Minibinder variants against a cupin type-2 domain-containing protein

The target is a cupin type-2 domain-containing protein from Cyanophyceae.

Target sequence, possibly a single domain of the protein: MPTFFPEGKTININGEVELLAFQCQDTVVQLAAIAPGAIFPLHQHTESQIGMIFNGNLEMNLNGNKTVIQPLDHLYVAGANVLHGSANLLPETILGFDVKRIINPPRQGEDKPTILRVTPTENHATGLPCQSVTGSWFEIMITQIPPGKTIPKHQSSCQKMGIILNGKLDVYVGGKEQQLAYGNIYYAPPEIPHEISNFTDETLSLLDIFITQ

Starting minibinder sequence: MTEEELEEKILIAISLFFDYMKNAVDYYKFDAEKVIDATSDFFDRLSKLLTDDDFEKTYQAINLTF

Folding the sequences together gives this model.
């Protein structure tokens, strides 16, 4: 039975970048902390990769094209063998995430670097305010959960991973429950029921990653 | 090599790759062909130091990190 609350593995790269890597079957989710002035050098691999930051702004380089991305508004897409790198040009630590997955066969157009814009939408299952962005193998949905609100028990045909952006959420997956905060994720395999409750007195944000391929 | 020794060497390889590519990017100023050549050169050198199986594990760990 897959682990619904995977353990993160810490990787510290020369004091400049700290990664917390979560293996979710065939997909890796990483939380990153990028120190002031740190540079992720240009690199490529066969895994398709997407990523987003949660604060500050980050200079992205995709195949030599530099663009500054803004938190929660932009998702970078580096398909298979796209050169990608980044630089934190700020005096503060930038937090973000990336997702790495082998897409086989590679999707047509995934070999072109892209910055996608996250747009407002409504979670039709709950009516809660959210914003989302969709690509050829993924969907990212950021949902604002008011105080006392529960996203009721539901399931998806897709694998789903969740990142808690602030506060603490009570998360139930497949008969197991944990209180999660930033730094831990949940993993809901296909067709596994899950439920998310905000028992705090603040609005909390949940970022869901859907693997659609 | 023991599983523990391989894990230690993987962490070292991740750190070495990070520094190697930082220097390559600084020198070549994002010339994509030169940066790709530098990446290939790093992995060619690494492959000569490891068995095929250990190289594959190290290669995958680097790719999953970056």
């Amino acid at each position: 039975m897959p682990t619904f609350f995977p353990e993160g593995k810490t990787i510290n790269i020369n004091g400049e970048v700290e990664l917390l890597a979560f293996q979710c079957q065939d997909t890796v989710v990483q939380l990153a902390a990028i120190a002031p002035g740190a540079i992720f050098p240009l690199h490529q691999h066969t895994e398709s990769q997407i990523g987003m930051i949660f604060n500050g702004n980050l200079e992205m380089n995709l195949n030599g094209n530099k663009t500054v991305i803004q938190p929660l508004d932009h998702l970078y897409v580096a398909g298979a063998n796209v050169l990608h790198g980044s630089a934190n040009l700020l005096p503060e630590t930038i937090l973000g995430f990336d997702v790495k997955r082998i897409i086989n066969p590679p999707r047509q157009g995934e070999d072109k670097p892209t910055i996608l814009r996250v747009t407002p939408t409504e979670n039709h299952a709950t009516g809660l305010p959210c914003q989302s962005v969709t690509g050829s193998w993924f969907e990212i949905m950021i949902t604002q959960i008011p105080p006392g609100k529960t996203i009721p028990k539901h399931q998806s045909s897709c694998q789903k991973m969740g990142i808690i952006l602030n506060g603490k959420l009570d998360v139930y997956v497949g008969g197991k429950e944990q209180q999660l905060a930033y730094g831990n994720i949940y993993y809901a395999p296909p067709e596994i029921p899950h439920e998310i409750s905000n028992f705090t007195d603040e609005t909390l944000s949940l970022l869901d990653i859907f693997i659609t391929q | 090599m023991t599983e523990e020794e391989l894990e230690e060497k993987i962490l070292i390889a991740i750190s070495l790759f990070f520094d190697y590519m930082k220097n390559a990017v600084d020198y070549y100023k994002f010339d994509a062909e030169k940066v790709i050549d530098a990446t290939s050169d790093f992995f060619d050198r690494l492959s000569k130091l490891l068995t095929d199986d250990d190289f594959e594990k190290t290669y995958q760990a680097i790719n999953l990190t970056f």

All structures and outcomes described here are computed predictions, and none has been measured in an experiment.

The first variant changes F to L at position 66, the loop residue that ends the binder, trading an aromatic ring for a smaller aliphatic side chain. The starting design cannot be placed reliably on the target, so no contacts can be assigned to F66 or to any of its other residues. The substitution is predicted to impair binding. The variant has no dependable placement either, so contacts cannot explain the result, and the starting design remains the best design so far.

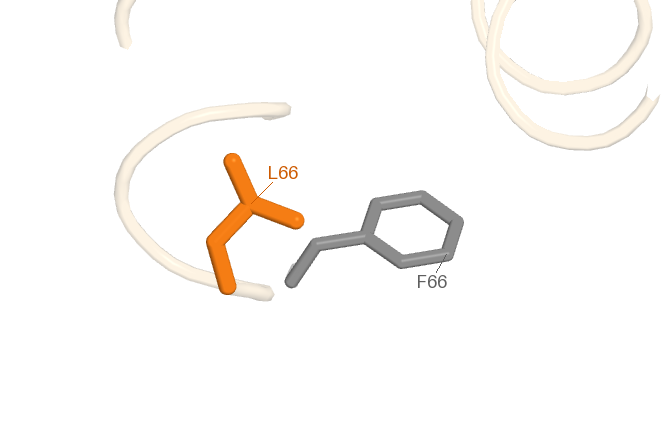
F to L at binder position 66, with the old binder overlaid on the new pose, the old side chain gray and the new one orange; target residues, blue in close-ups, are too distant to appear here. The close-ups each come from a single predicted structure, whose polar contacts are dashed; the text counts only contacts that most of the models share.

In helix 1 of the starting design, K to Y at position 22 replaces a flexible, positively charged side chain with a neutral aromatic one. This variant is predicted to bind more weakly. Its position on the target is unresolved, and K22 stays.

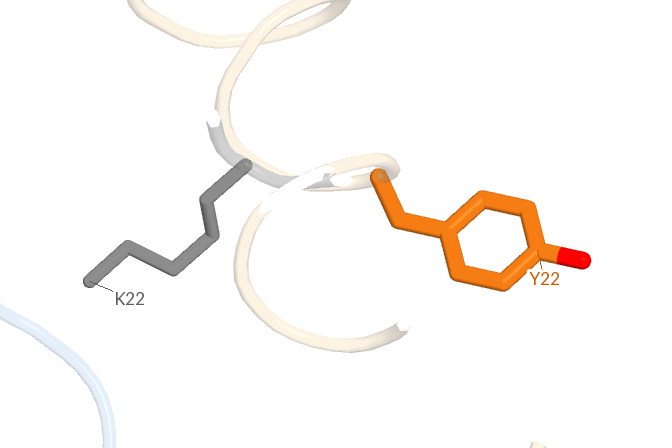
K to Y at binder position 22, with the old binder overlaid on the new pose and no target residue near enough to draw.

L to Y at position 64 puts a larger ring with a polar hydroxyl into helix 3. Binding is predicted to be weaker than for the starting design. No trustworthy complex emerges to show why, and L64 is kept.

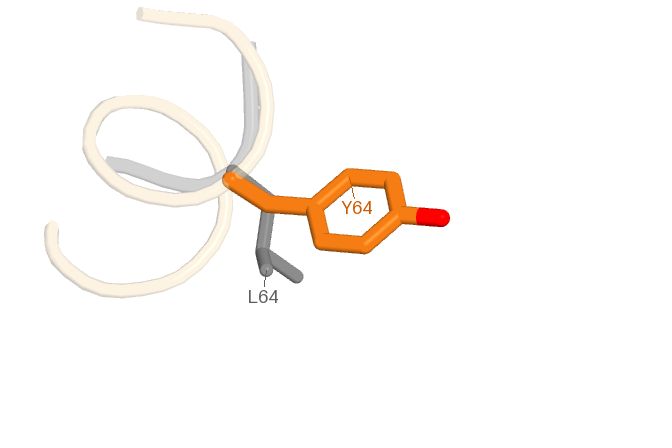
Overlay for L to Y at binder position 64, with no target residue in drawing range.

Two neighbors in helix 1 change together, F to Q at position 17 and F to S at position 18, turning an aromatic patch polar. The pair is predicted to impair binding and is dropped. Loss of hydrophobic surface may be the cause, but the binding mode is uncertain and the two effects cannot be separated.

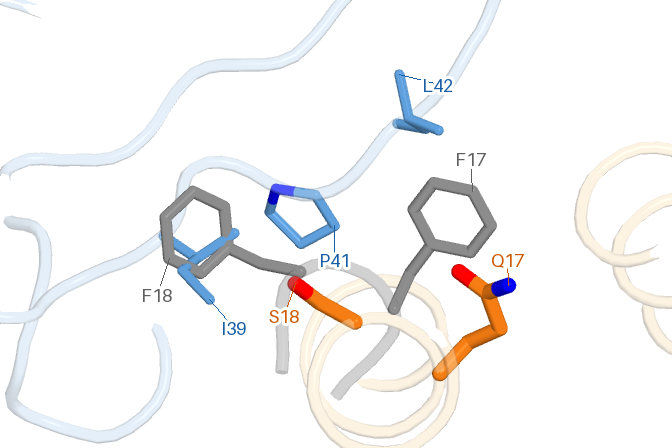
Overlay for F to Q at binder position 17 and F to S at position 18, with target I39, P41 and L42.

Another variant combines F to S at position 17, which removes a ring from helix 1, with F to Y at position 66, which adds a hydroxyl to the terminal ring. It is predicted to bind more weakly than the starting design. There is no settled interface to interpret, and both phenylalanines stay.

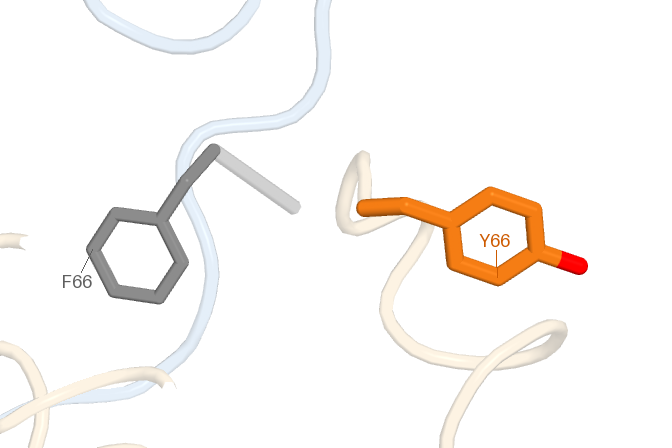
Overlay for F to Y at binder position 66, with no target residue close enough to show.

S to R at position 15 exchanges a small polar side chain in helix 1 for a long, positively charged one. The prediction is for weaker binding, still without a reliable placement, so S15 is retained.

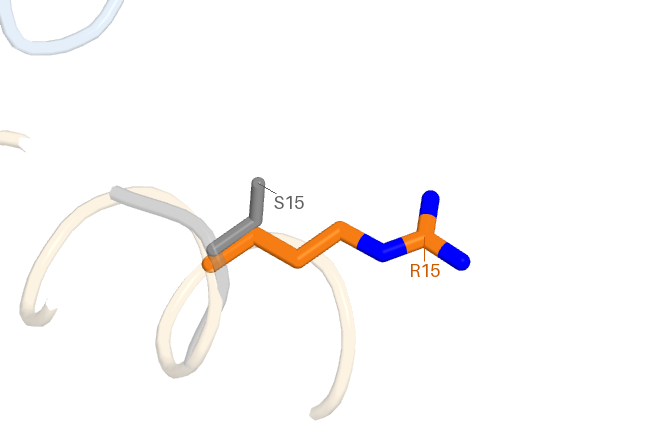
Overlay for S to R at binder position 15, with the target too distant to draw.

F to Q at position 43 in helix 2 comes with I to H at position 62 in helix 3, making both sites more polar. Together they are predicted to impair binding, and neither is carried forward. Hydrophobic side chains often hold a small helical bundle together, so the fold may suffer, though no contacts are available to support that inference.

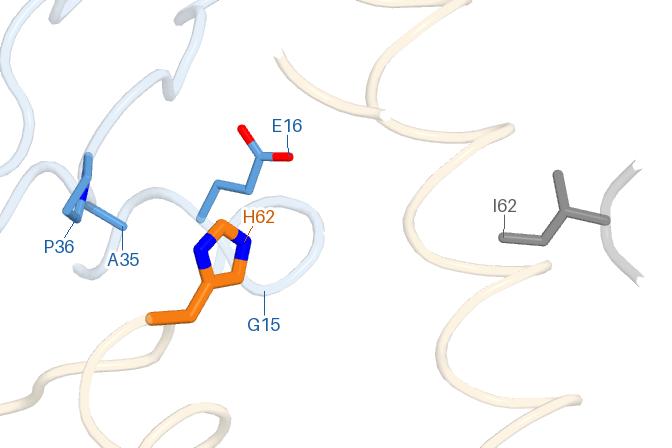
Overlay for I to H at binder position 62, with target G15, E16, A35 and P36.

The next variant has F to I at position 30, in the loop after helix 1, and L to Q at position 64 in helix 3. Relative to the starting design, it is predicted to bind more weakly. How it meets the target is unclear, and neither substitution can be singled out. Both are set aside.

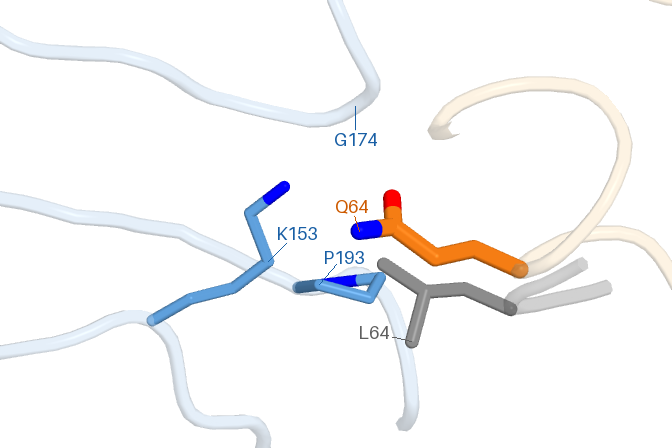
Overlay for L to Q at binder position 64, with target K153, G174 and P193.

K to F at position 22 places a purely hydrophobic ring in helix 1. This is predicted to impair binding, and the placement remains uncertain. Since tyrosine and phenylalanine both fare worse than lysine, the position may need charge or flexibility. K22 is kept.

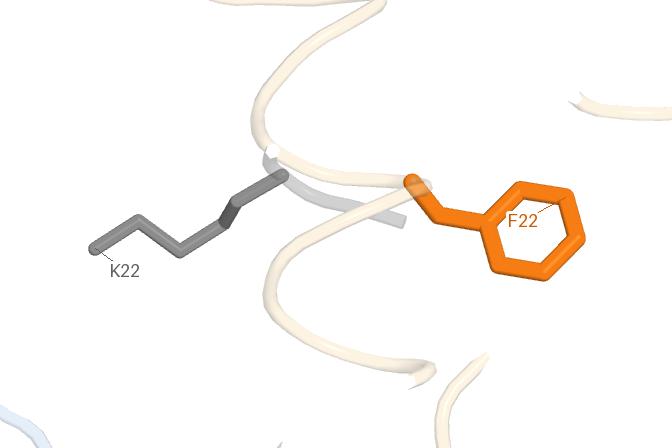
Overlay for K to F at binder position 22, with no target residue nearby to draw.

F to M at position 43 keeps this helix 2 site hydrophobic while replacing its ring with a flexible chain. The variant is predicted to bind more weakly than the starting design and is not kept. It gives no dependable contacts, but the result suggests that hydrophobicity alone does not replace the size or shape of phenylalanine here.

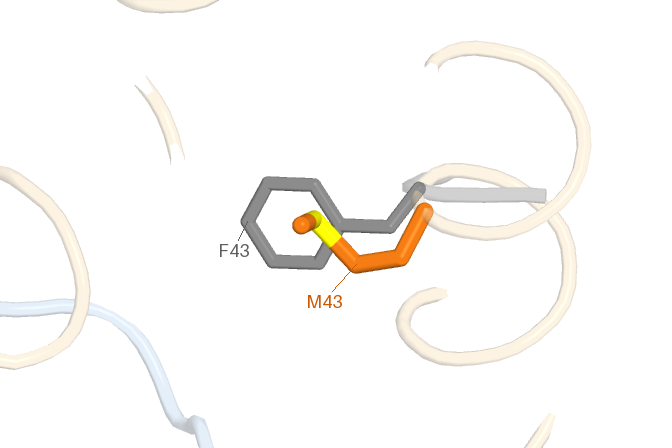
Overlay for F to M at binder position 43, with no target residue within range.

F to L at position 17 swaps the helix 1 ring for a branched hydrophobic side chain. Weaker binding is predicted, again without a well-defined complex. Every variant that replaces F17 fares worse, which would fit a preference for the ring, although only this one tests the position alone. The starting design is still the best design so far.

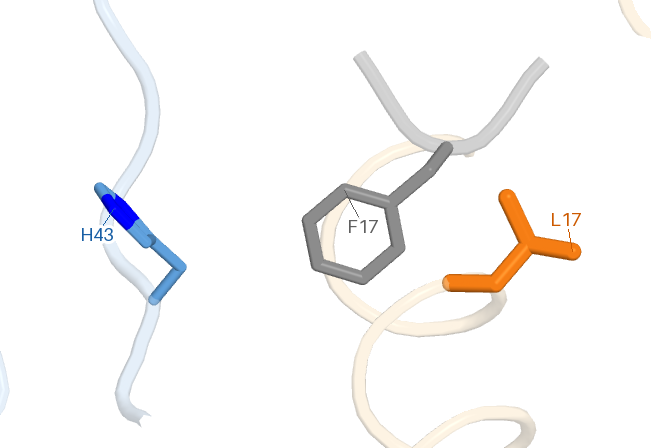
F to L at binder position 17, with target H43.

T to Q at position 39 replaces a short, branched polar residue in helix 2, which has no assignable contacts, with a longer amide. The substitution is predicted to improve binding by a large margin. The binder now takes a well-defined position, with its Q39 lying against target Q44 and forming a hydrogen bond to that residue's backbone. Glutamine probably reaches a backbone group that threonine cannot, and its greater tendency to form helices may also steady helix 2. This variant becomes the best design so far.

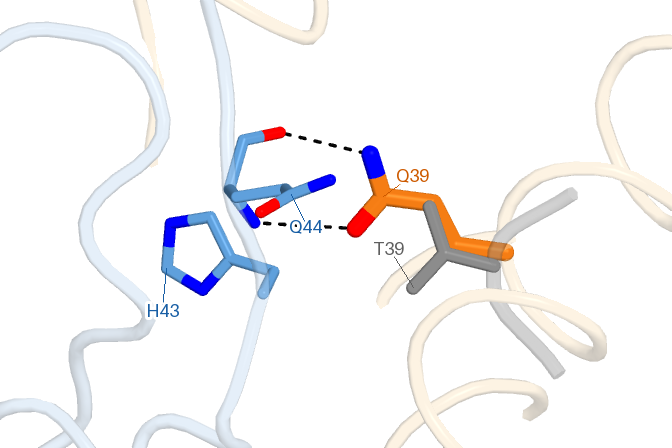
T to Q at binder position 39, with target H43 and Q44.

On that background, N to L at position 63 alters a helix 3 residue that rests against target H45 and hydrogen bonds to it through the binder backbone. The variant is predicted to bind more weakly. Binder L63 still touches target H45, and binder T65 gains contact with target I11, but the hydrogen bond is gone. Because that bond uses the main chain, leucine presumably disrupts it indirectly, by shifting the end of the helix. The binder keeps N63.

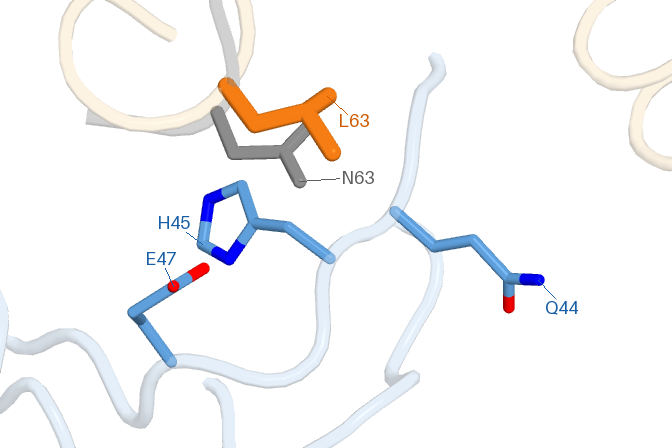
N to L at binder position 63, with target Q44, H45 and E47.

I to W at position 36 in helix 2 is paired with F to D at position 66. In the best design so far, binder I36 lies against target Q44 and L83. Binder F66 sits among target I13, F40 and H43, and its backbone hydrogen bonds to target H43 and H84. The pair is predicted to impair binding severely, and the binder can no longer be placed with confidence. Aspartate brings a charge to a largely hydrophobic contact, while tryptophan may be too bulky for the space isoleucine fills. Either could be responsible, and both are discarded.

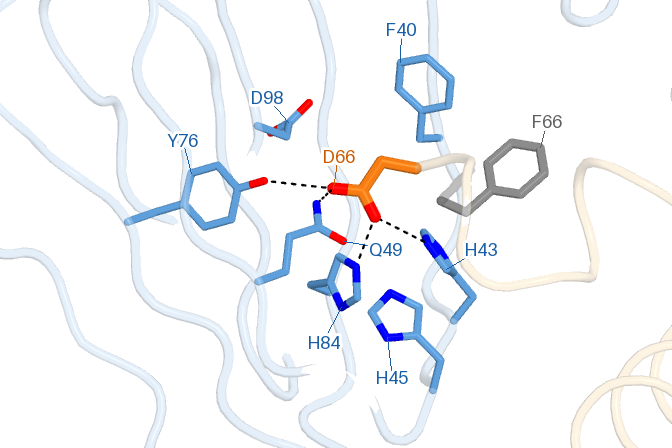
F to D at binder position 66, with target residues including F40, H43, H45 and H84.

V to I at position 35 in helix 2 is combined with F to L at position 66. Binder V35 only grazes target L42, whereas binder F66 contacts target I13, F40 and H43 and makes backbone hydrogen bonds to H43 and H84. This variant is predicted to bind more tightly and becomes the best design so far, with Q39 retained.

The longer binder I35 now sits against target L42. Binder L66 keeps the contacts with target F40 and H43 and the backbone bond to H43, but gives up target I13 and H84. Elsewhere, binder F18 moves off target I39 and onto V17 and F40, and binder T65 gains contact with target I11 as binder I14 loses it. Isoleucine may fill a gap while the smaller terminal residue lets the binder settle differently. Leucine at position 66 is unfavorable by itself in the starting design, but that background lacks Q39, so the gain cannot be assigned to either substitution alone.

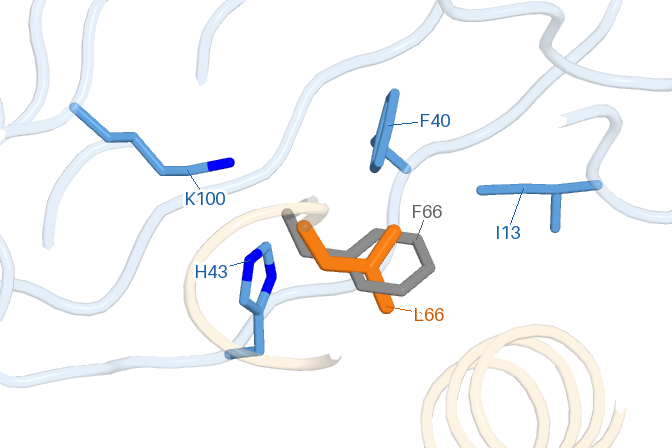
F to L at binder position 66, with target I13, F40, H43 and K100.

Y to N at position 28 changes a residue in the loop between helices 1 and 2 that has no consistent contact with the target. Tighter binding is predicted. Binder N28 forms a hydrogen bond to target K66, and the adjacent binder Y27 gains contacts with target I39 and L42. Binder I14 returns to target I11, while binder V25 loses its packing against target L42 and binder I36 draws back from target Q44 and L83. The small amide suits a lysine partner and probably also lets the loop seat Y27 more closely. N28 joins Q39, I35 and L66 in the best design so far.

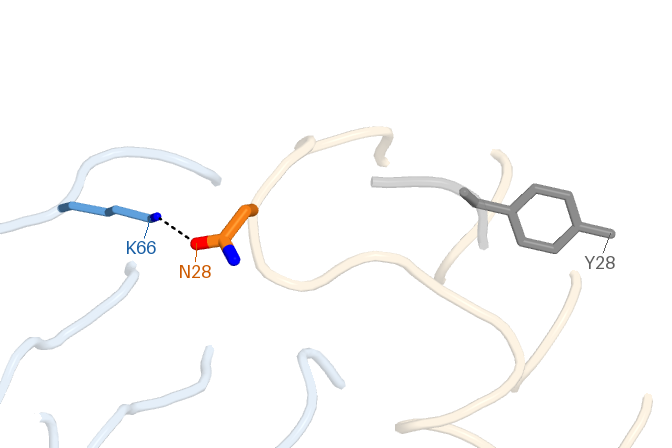
Overlay for Y to N at binder position 28, with target K66.

S to N at position 15 lengthens a helix 1 residue that only brushes target N12, I13 and N14. Predicted binding is essentially unchanged. Binder N15 hydrogen bonds to the backbone of target N12 and N14, and also bonds to and rests against the N14 side chain. These added contacts bring no evident benefit, perhaps because they only replace bonds that the same groups would make with water. S15 stays.

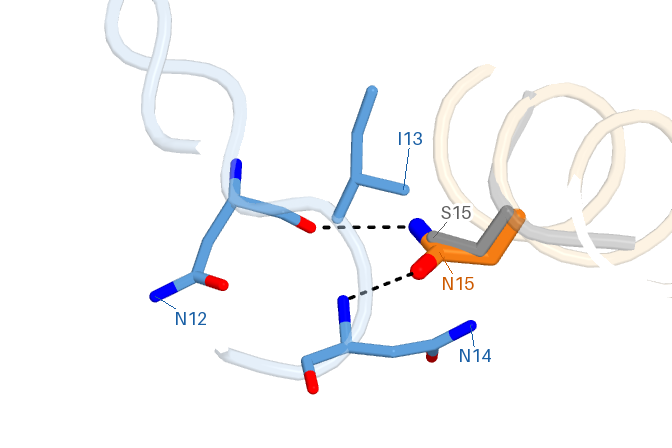
S to N at binder position 15, with target N12, I13 and N14.

Y to N at position 27 in the loop comes with I to L at position 36 in helix 2. Binder Y27 lies against target I39, L42, N61, K66, G85, S86 and A87, and hydrogen bonds to target E59 through its side chain and to N61 through its backbone. Binder I36 makes only glancing contact with target Q44 and L83. The combination is predicted to impair binding and is not adopted.

Binder N27 is left with just a backbone hydrogen bond to target K66. Binder L36 packs against target Q44, binder F30 reaches target L42, and the backbone of binder N63 bonds to target K100. Meanwhile, packing is lost between binder Q39 and target Q44, and between binder L64 and target I102, as well as between binder I14 and target I11. Removing the well-enclosed tyrosine is a plausible cause, though neither substitution is tested alone.

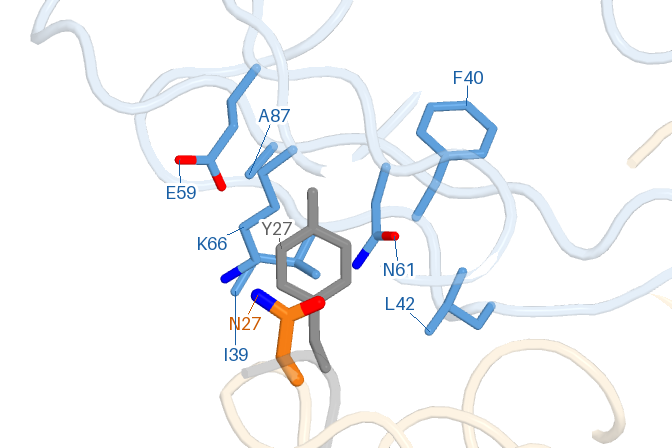
Y to N at binder position 27, with target residues including I39, L42, E59, N61 and K66.

The best design overall carries Y to N at position 28, V to I at position 35, T to Q at position 39 and F to L at position 66. It is predicted to bind far more tightly than the starting design, and its interface is modelled with confidence.

Final sequence: MTEEELEEKILIAISLFFDYMKNAVDYNKFDAEKIIDAQSDFFDRLSKLLTDDDFEKTYQAINLTL

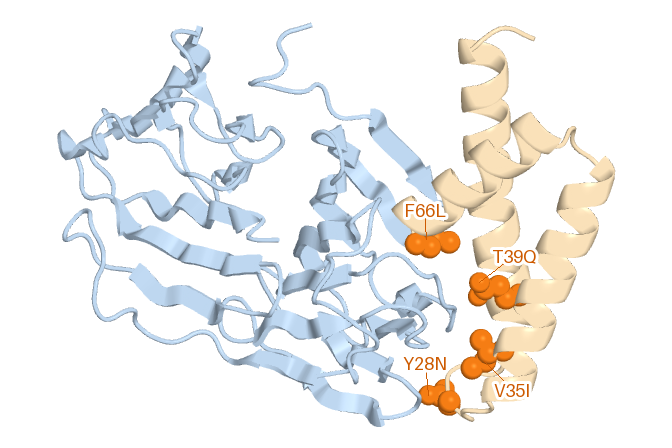
The whole final complex, with the target pale blue, the binder pale orange and the side chains that differ from the starting design as orange spheres.

Along binder helix 1, the predictions favor a hydrophobic face bordered by complementary charges. Binder L11 and I14 cover target I11, binder F17 meets target H43, binder F18 spans target I13, E16, V17, F40 and P41, and binder M21 rests on target P41. Salt bridges join binder E7 to target K9 and binder K22 to target E16. These contacts are consistent with keeping rings at positions 17 and 18 and lysine at 22, although replacements there are tested only in a design with no reliable placement.

In the following loop and helix 2, the predictions favor tyrosine at position 27, where the ring packs and the hydroxyl can bond to target E59, and a small amide at 28 facing target K66. Binder F30 lies against target N63, G64 and L83, and isoleucine at 35 reaches target L42 and L83. The strongest single preference is for glutamine at position 39, long enough to bond to the backbone of target Q44. At the binder's far end, asparagine is preferred at 63 beside target H45, with leucine at 64 against target V28, E47 and I102. The backbone of binder T65 bonds to target Q30 and K100, and a hydrophobic residue at 66 meets target F40 and H43.

The predictions argue against aromatic residues at binder position 22, arginine at 15, leucine at 17 or 63, methionine at 43 and tyrosine at 64. With less certainty, since the evidence comes from paired substitutions, they also disfavor removing the ring at 27, adding tryptophan at 36 or putting a negative charge at 66. Extra hydrogen bonds from position 15 offer no predicted advantage.